# Fitting a Helical Minibinder to a Thioesterase

The surface covered by this binder lay on a thioesterase from Acetobacteraceae. It consisted of several loops rich in proline and leucine, beside a helix that presented leucines and a phenylalanine. A few charged side chains accompanied this largely nonpolar patch.

The target sequence: MTSTEAGNGSCARPPGFRALPLPKGLGVGEPGFHEASGGFDVAARDGKLLAGFVVEPRHCNHVGVCHGGMIATVFDGYLAMAAMFANHLQVPIMPTMSLTVDFLAPGLLGKWIGFSADVLRVTRTVAFVQGLAMVDGEPIARASGLYRRLAADPDGPDTGQLLREFLQADD

The starting minibinder, 82 residues long: DPRFDEVLEQLRRDEDDDDDDDSEEAREYLRQAKQLQKAIKEAMKEYKKLTDKDDKRALRFEILFLYSYYRDVRRDLRAARQ

Here is the predicted structure of the unmutated complex.
């Protein structure tokens, strides 16, 4: 398996990735979960949404290994957005029905963890998405997610199109 | 941005939508909608002050994403009032 956008061993954020600018928490003076966790970066390549982040001390346990929960947090948000990106879904969110993550190897401090996804199926009511997390060309985790499709708002924004505009990407 | 004119017009149409007969559920959705409306308007004010193109593009995404969520909350409010 090859990942065209997996991070490499020298890396800071690869070219083309930008911090995903989700809104801050509403009305309570505290950051929301995306901001509080440090967030993640996104890019568009060949019609697919990619994600990633550089492992920082705030992500790690006491020995410099990224917590599995941080990796799962990124999968949870990213896989849903990948489905919205690929299928032009007109909803702001898709609630998670199921997320399974298999942890294969550690994500070490200072490494770029790159995420890719395959949208396997989108029906009227669900999206099924799988993904890989990679460091230096090696898979460190895999996931599958099942997301509930809420009723579309045909007059509302197309989240996939908004992401393309943010990333300056063609459809 | 032409989308911002549409957003502002919709927010204006939705003002003063209090209903004393609202259930607890509907009152909560209305509270959320008002918070989103305020957040959208404040972000639009900040957008007008920005000069960096990348910052403007990021904030535009935030504004329109908030508006998408606002519309979803307004739909839930209507359903709760049915």
């Amino acid at each position: 398996m090859t990942s065209t956008e997996a991070g490499n061993g020298s890396c800071a954020r690869p070219p083309g990735f930008r911090a995903l600018p989700l809104p801050k928490g509403l009305g309570v003076g505290e950051p929301g979960f995306h901001e509080a966790s440090g967030g993640f970066d996104v890019a568009a390549r060949d019609g697919k949404l990619l994600a990633g982040f550089v492992v920082e001390p705030r992500h790690c346990n006491h020995v410099g290994v990224c917590h599995g929960g941080m990796i799962a947090t990124v999968f949870d948000g990213y896989l849903a957005m990948a489905a919205m990106f690929a299928n032009h879904l007109q909803v702001p969110i898709m609630p998670t029905m199921s997320l399974t993550v298999d942890f294969l190897a550690p994500g070490l401090l200072g490494k770029w963890i790159g995420f890719s996804a395959d949208v396997l199926r989108v029906t009227r009511t669900v999206a099924f998405v799988q993904g890989l997390a990679m460091v230096d060309g090696e898979p460190i985790a895999r996931a599958s997610g099942l997301y509930r499709r809420l009723a579309a708002d045909p007059d509302g924004p197309d989240t996939g199109q908004l992401l393309r505009e943010f990333l300056q990407a063609d459809d | 941005d032409p989308r911002f004119d549409e957003v502002l017009e919709q927010l204006r149409r939705d003002e003063d939508d209090d209903d004393d007969d609202d259930s607890e559920e509907a009152r909560e959705y209305l509270r959320q909608a008002k918070q989103l409306q305020k957040a959208i308007k404040e972000a639009m004010k900040e957008y007008k002050k920005l000069t960096d193109k990348d910052d403007k593009r990021a904030l535009r995404f935030e504004i329109l994403f908030l508006y998408s969520y606002y519309r979803d909350v307004r739909r839930d409010l209507r359903a709760a009032r049915q």

The binder met this surface mainly through its third helix. A script chose mutations and applied them to the best design so far, which we will call the template. All structures and effects on binding were computed rather than measured, and they could be mistaken.

## Along the binder's third helix

Applied to the starting binder, Ala58 to Thr and Glu62 to Asp were predicted to be very detrimental to binding. Both original residues had rested against the target's Pro21, and the mutant could not be placed reliably on the target. Threonine added a branch while aspartate shortened the reach, and either could have spoiled the fit around that proline.

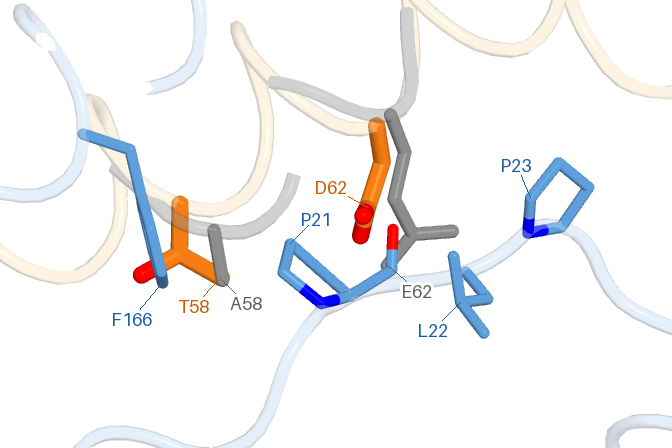
Ala58 to Thr and Glu62 to Asp near target Pro21, Leu22, Pro23 and Phe166, with old side chains in gray, new ones in orange and target residues in blue. Only one of the repeated predictions is pictured each time, with dashes for its possible hydrogen bonds; the text counts only contacts that most of the models share.

Predicted binding after Ala58 to Val alone was reduced. Valine still touched the target's Pro21, but the binder's Phe61 lost target Leu20, and its Arg60 lost a salt bridge to target Glu165. The extra bulk probably nudged the helix out of place, and the starting design remained the template.

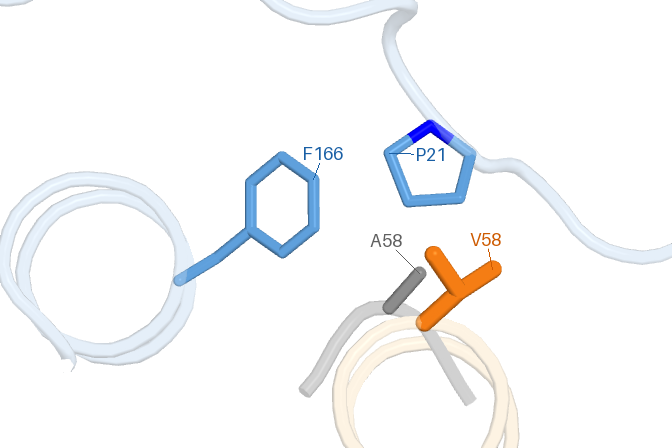
Ala58 to Val beside target Pro21 and Phe166.

For Ser68 to Gly, the computation gave tighter binding. Serine had leaned on the target's Pro157, whereas glycine only grazed that residue and Pro92. The binder's Leu66 gained contact with target Leu26, although its Asp72 slipped off Pro92 and its Arg75 lost a hydrogen bond to the backbone of target Ala151. Removing the side chain may have let the helix settle more comfortably between the prolines. This design became the template.

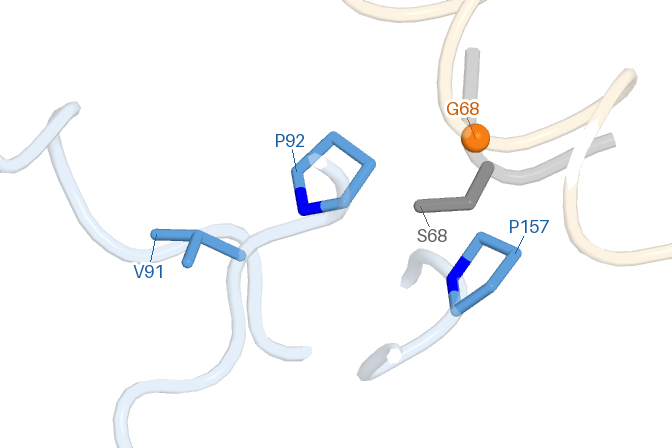
Ser68 to Gly with target Val91, Pro92 and Pro157.

Together, Gln35 to Ile and Phe61 to Tyr were predicted to harm binding severely, and no dependable complex emerged. Gln35, on the binder's second helix, had merely brushed target Gly27 and Val28. Phe61, however, had nestled among target Leu20, Pro21, Leu162, Leu163 and Phe166. Burying a hydroxyl in such an oily pocket is costly, which made tyrosine the likelier cause, though it was never tested alone.

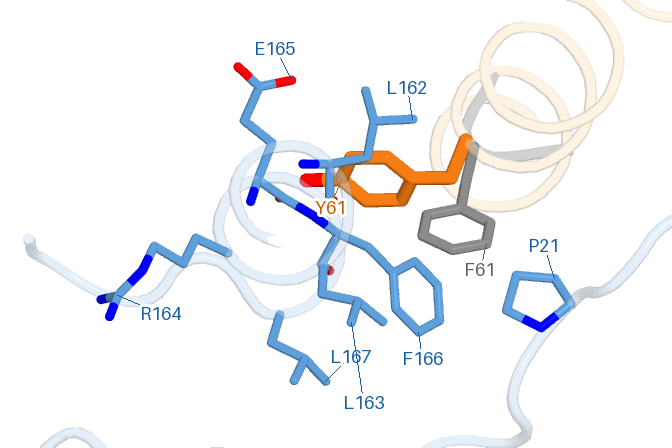
Phe61 to Tyr, laid onto the template's pose, among target Pro21, Leu162, Leu163 and Phe166.

Modelled binding improved after Leu11 to Ile and Asp72 to Gln. Position 11, on the binder's first helix, made no lasting target contact in either form. Asp72 had only skimmed target Ile93 and Leu150, while glutamine settled against Leu150; meanwhile, the binder's Leu66 let go of target Leu26. A longer, uncharged side chain plausibly suited that nonpolar neighbor, although Ile11 might have helped within the binder. Both mutations were carried forward.

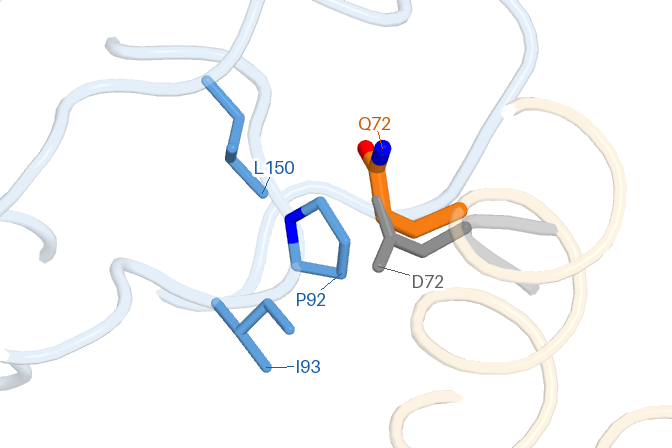
Asp72 to Gln beside target Pro92, Ile93 and Leu150.

The calculation for Arg3 to Phe with Gln72 to Tyr showed essentially unaltered binding. Tyrosine kept target Leu150, reached Pro92, Ala151 and Asp153, and hydrogen-bonded to the backbone of the last two. The binder's Leu64 also gained target Pro157, while position 3 stayed on the fringe. The contacts did not explain why this richer interface brought no benefit, and neither mutation was kept.

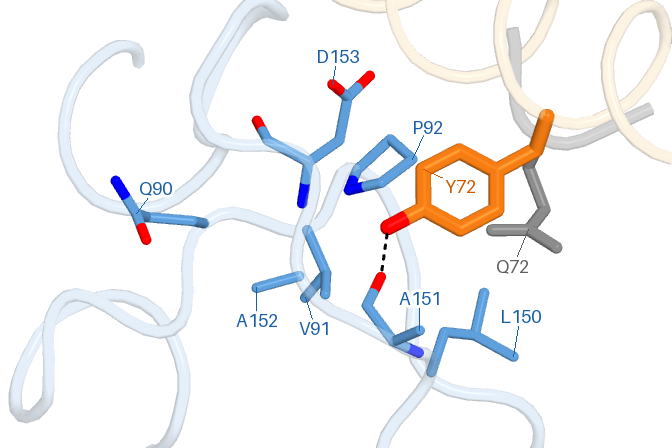
Gln72 to Tyr among target Pro92, Leu150, Ala151 and Asp153.

## The middle of the interface

On this template, Phe65 to Tyr was predicted to be neutral for binding. Phenylalanine had touched target Leu22, Pro23, Ile93 and Thr159, and tyrosine retained all but Ile93. The shared ring apparently did most of the work, and the template kept phenylalanine.

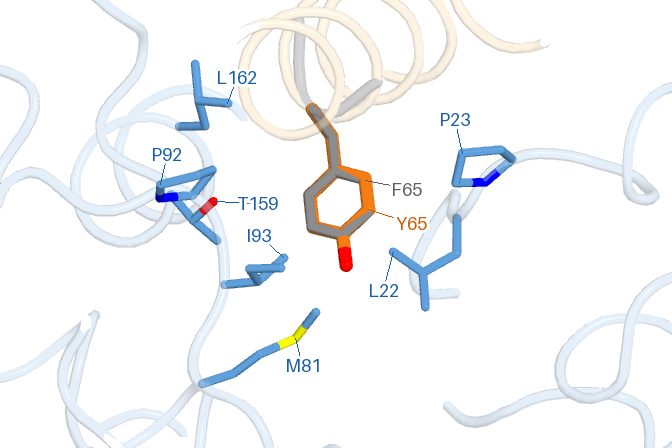
Phe65 to Tyr among target Leu22, Pro23, Ile93 and Thr159.

After Phe65 to Trp and Tyr67 to Arg, binding was expected to decline. Tryptophan held on to target Pro23 and hydrogen-bonded to the backbone of Pro92, but gave up Leu22, Ile93 and Thr159. Arginine only glanced off target Pro157, where tyrosine had rested. The binder's Arg71 also lost target Gly156, and target Glu165 switched its salt bridge from binder Arg60 to Arg3. Poorer nonpolar contact at either mutated position could have been responsible, and the pair was dropped.

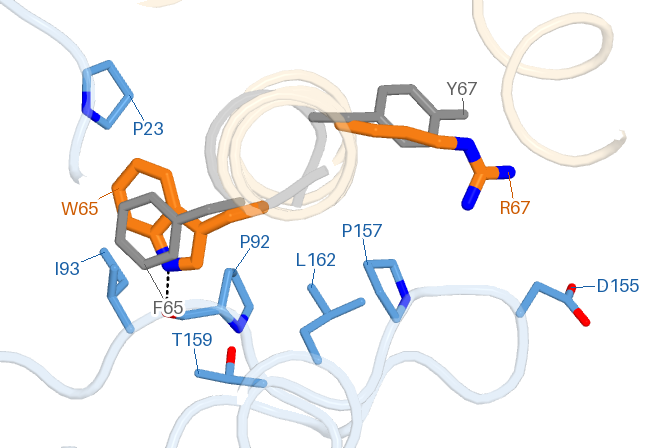
Phe65 to Trp and Tyr67 to Arg with target Pro23, Pro92, Ile93 and Pro157.

Computed binding for Lys45 to Ala with Phe65 to Tyr was about the same as the template's. Position 45, on the binder's second helix, had no persistent partner on the target before or after, and tyrosine again lost only target Ile93. The lysine seemed dispensable, but the template stayed as it was.

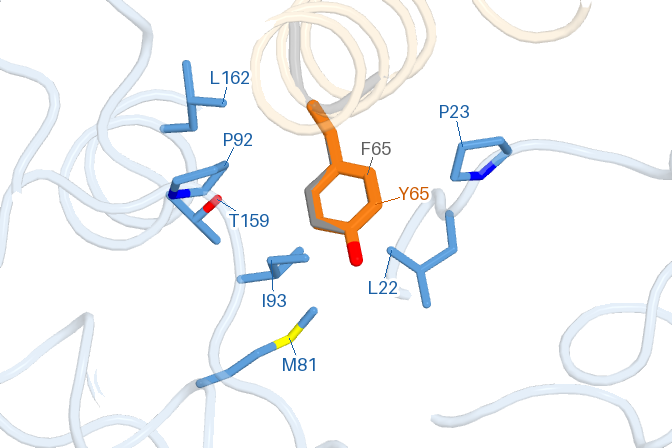
Phe65 to Tyr near target Leu22, Pro23, Pro92 and Ile93.

## The charged rim

Arg57 to Phe was predicted to be strongly detrimental to binding. Both side chains lay against target Phe166, and the binder's Ala39 even gained target Leu26, so the contacts did not account for so large a loss. One possibility was that this spot suited arginine because its carbon chain can touch a ring while its charged tip stays in water. Arginine was retained.

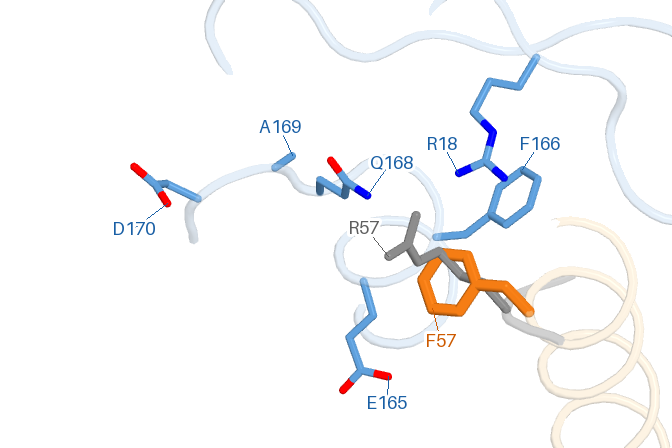
Arg57 to Phe near target Arg18, Phe166 and Gln168.

Binding after Asp54 to Glu was essentially unchanged in the prediction. Aspartate had scarcely reached the target's Arg18, and the longer glutamate formed a salt bridge with it. Ion pairs near water often repay little more than the cost of forming them, which may have been true here. The mutation was not adopted.

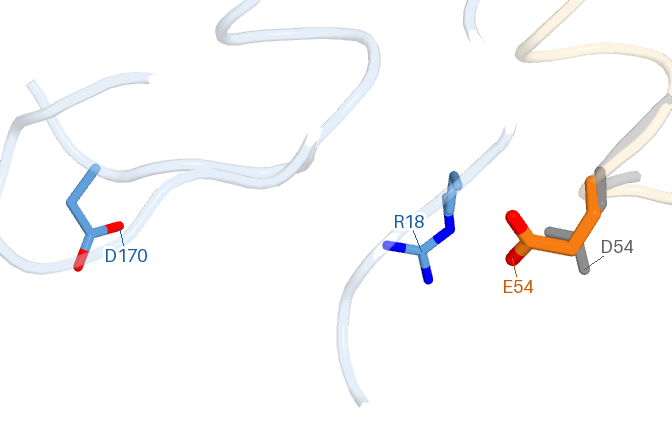
Asp54 to Glu with target Arg18 and Asp170.

For Glu6 to Lys and Glu15 to Ala, the computed result was tighter binding. Neither glutamate had held a stable target contact, and neither did the new alanine in the binder's loop. Lys6 came just within reach of target Asp155, and target Glu165 traded binder Arg60 for Arg3. Removing negative charge from an acidic stretch of the binder may have eased repulsion from those target carboxylates. The two mutations were never separated, and both entered the template.

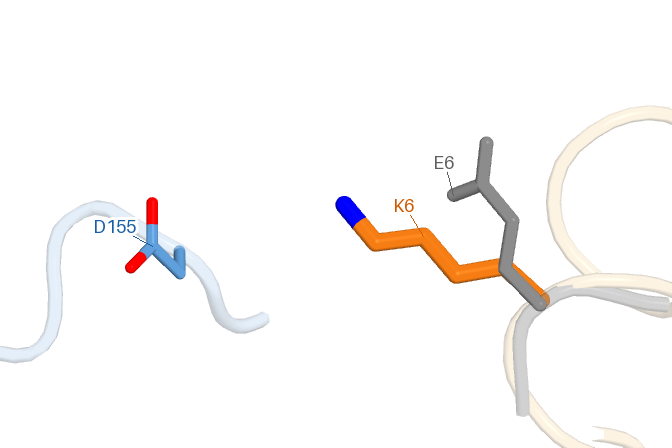
Glu6 to Lys near target Asp155.

## The hydrophobic patch and its borders

Applied together, Phe61 to Asn and Glu62 to Asp were predicted to be highly damaging to binding, leaving no trustworthy bound arrangement. Phe61 had filled the pocket between target Leu20, Pro21 and the helix bearing Phe166, while Glu62 had stretched along target Pro21, Leu22 and Pro23. Shorter, polar replacements presumably could not cover those surfaces, though the share due to each was unknown.

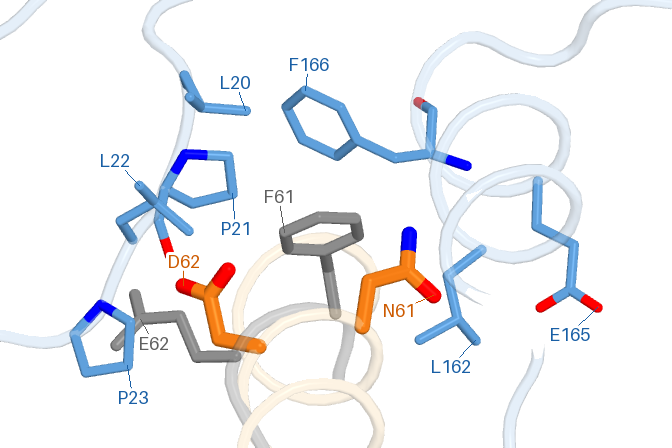
Phe61 to Asn and Glu62 to Asp, laid onto the template's pose, with target Leu20, Pro21, Pro23, Leu162 and Phe166.

Predicted binding fell after Phe65 to Met and Tyr67 to Trp. Methionine kept target Thr159 and found Leu162, but abandoned Leu22, Pro23 and Ile93. Tryptophan preserved the contact with target Pro157 and added Gly156. Losing the ring at position 65 looked the more likely cause, although a cost from tryptophan could not be excluded. Neither went forward.

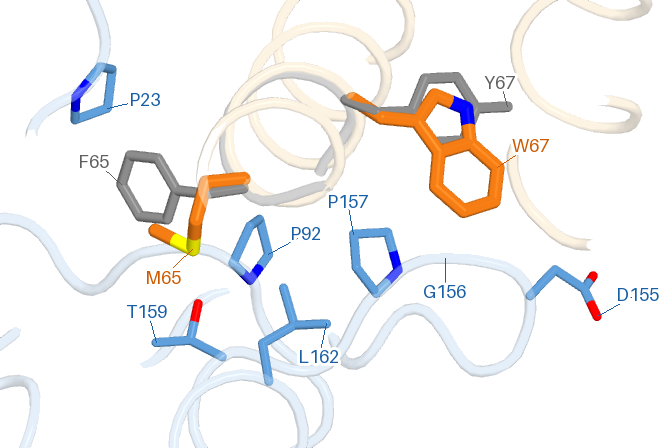
Phe65 to Met and Tyr67 to Trp with target Pro23, Gly156, Pro157, Thr159 and Leu162.

The computation for Arg57 to Tyr gave weaker binding. In this template, arginine had touched target Phe166 and Gln168, despite lying near the like-charged Arg18. Tyrosine removed that repulsion but exchanged both contacts for target Ala169. As with phenylalanine, a rigid ring seemed a poor substitute for a flexible, charged chain, so arginine stayed.

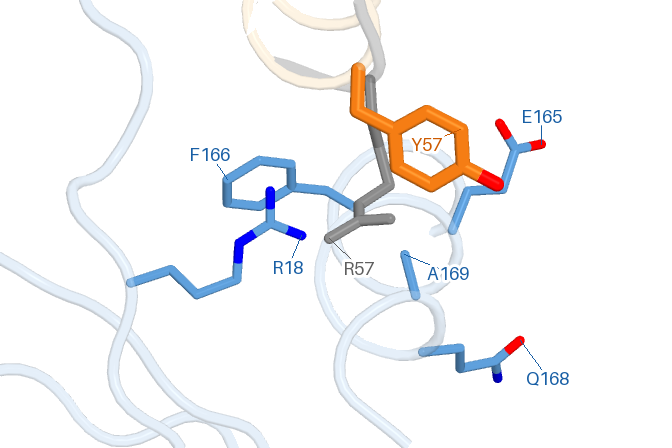
Arg57 to Tyr near target Arg18, Phe166, Gln168 and Ala169.

Applied to the updated template, Phe65 to Tyr was again predicted to be neutral. This time tyrosine preserved the contacts with target Leu22, Pro23, Ile93 and Thr159, while the binder's Arg57 lost target Gln168. The hydroxyl appeared to be tolerated without adding anything, and it was not kept.

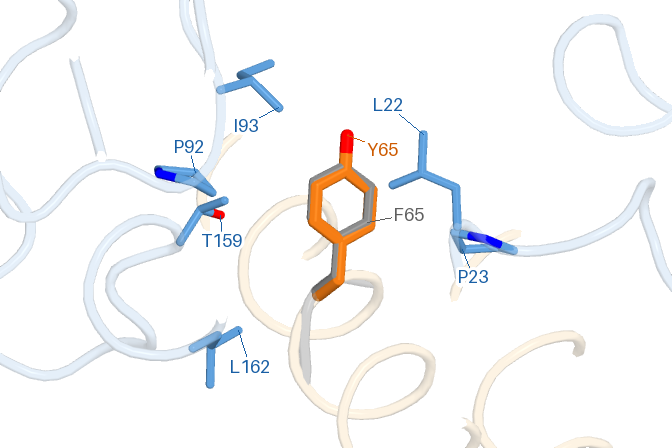
Phe65 to Tyr with target Leu22, Pro23, Ile93 and Thr159.

Modelled binding after Ala58 to Glu and Phe65 to Trp was reduced. Glutamate kept target Pro21 and added Phe166. Tryptophan retained target Pro23, Ile93 and Thr159 and hydrogen-bonded to the backbone of Pro92, but again lost Leu22. A charge against nonpolar neighbors, an oversized ring, or both may have outweighed the new contacts, and the template stood.

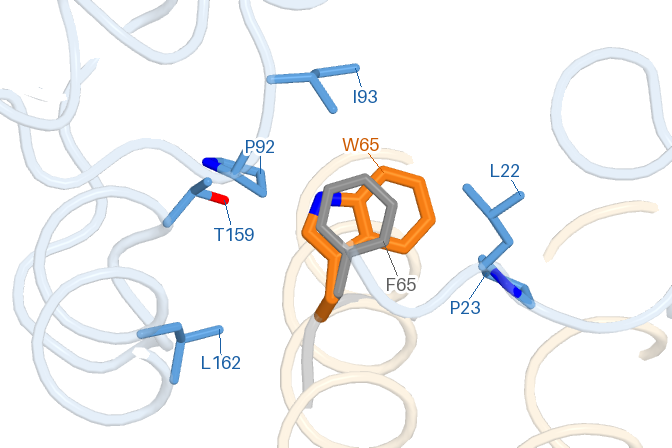
Phe65 to Trp among target Leu22, Pro23, Pro92, Ile93 and Thr159.

## The interface as a whole

The best design carried Glu6 to Lys, Leu11 to Ile, Glu15 to Ala, Ser68 to Gly and Asp72 to Gln, and was predicted to bind far better than the start.

Its sequence: DPRFDKVLEQIRRDADDDDDDDSEEAREYLRQAKQLQKAIKEAMKEYKKLTDKDDKRALRFEILFLYGYYRQVRRDLRAARQ

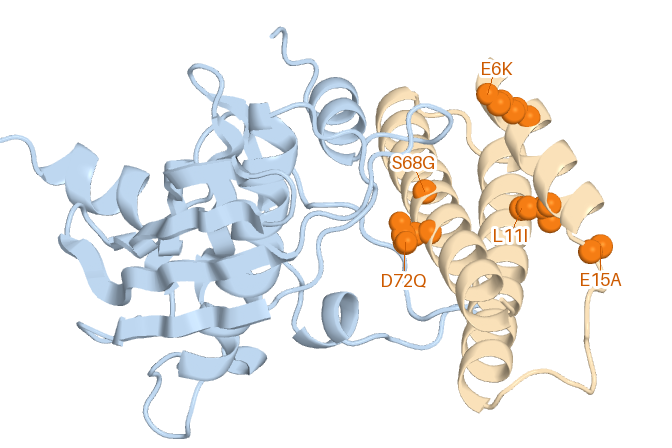
The whole final complex, with the target in pale blue, the binder in pale orange and side chains that differ from the start as orange spheres.

The predictions favored a binder helix anchored by aromatic rings. Phe61 sat among target Leu20, Pro21, Leu162, Leu163 and Phe166, while phenylalanine or tyrosine at position 65 spanned target Leu22, Pro23 and Thr159. Around these, the favored binder kept a small Ala58 and a long Glu62 against target Pro21, Tyr67 against target Pro157, and a flexible Arg57 beside target Phe166. Glycine at position 68 was the only predicted gain traced to a single mutation.

Toward the edges, the preferred design placed a neutral Gln72 against target Leu150 and carried less negative charge overall. Its Arg3 paired with target Glu165, and its Arg71 and Arg75 with target Asp153.

The predictions argued against aromatic rings at binder position 57 and added bulk at 58. Less firmly, because the mutations came in pairs, they discouraged polar groups at 61, a shorter side chain at 62, tryptophan or methionine at 65, and replacing Tyr67. Extra hydrogen bonds and salt bridges did not reliably help, so what the predictions favored most consistently was an undisturbed nonpolar fit.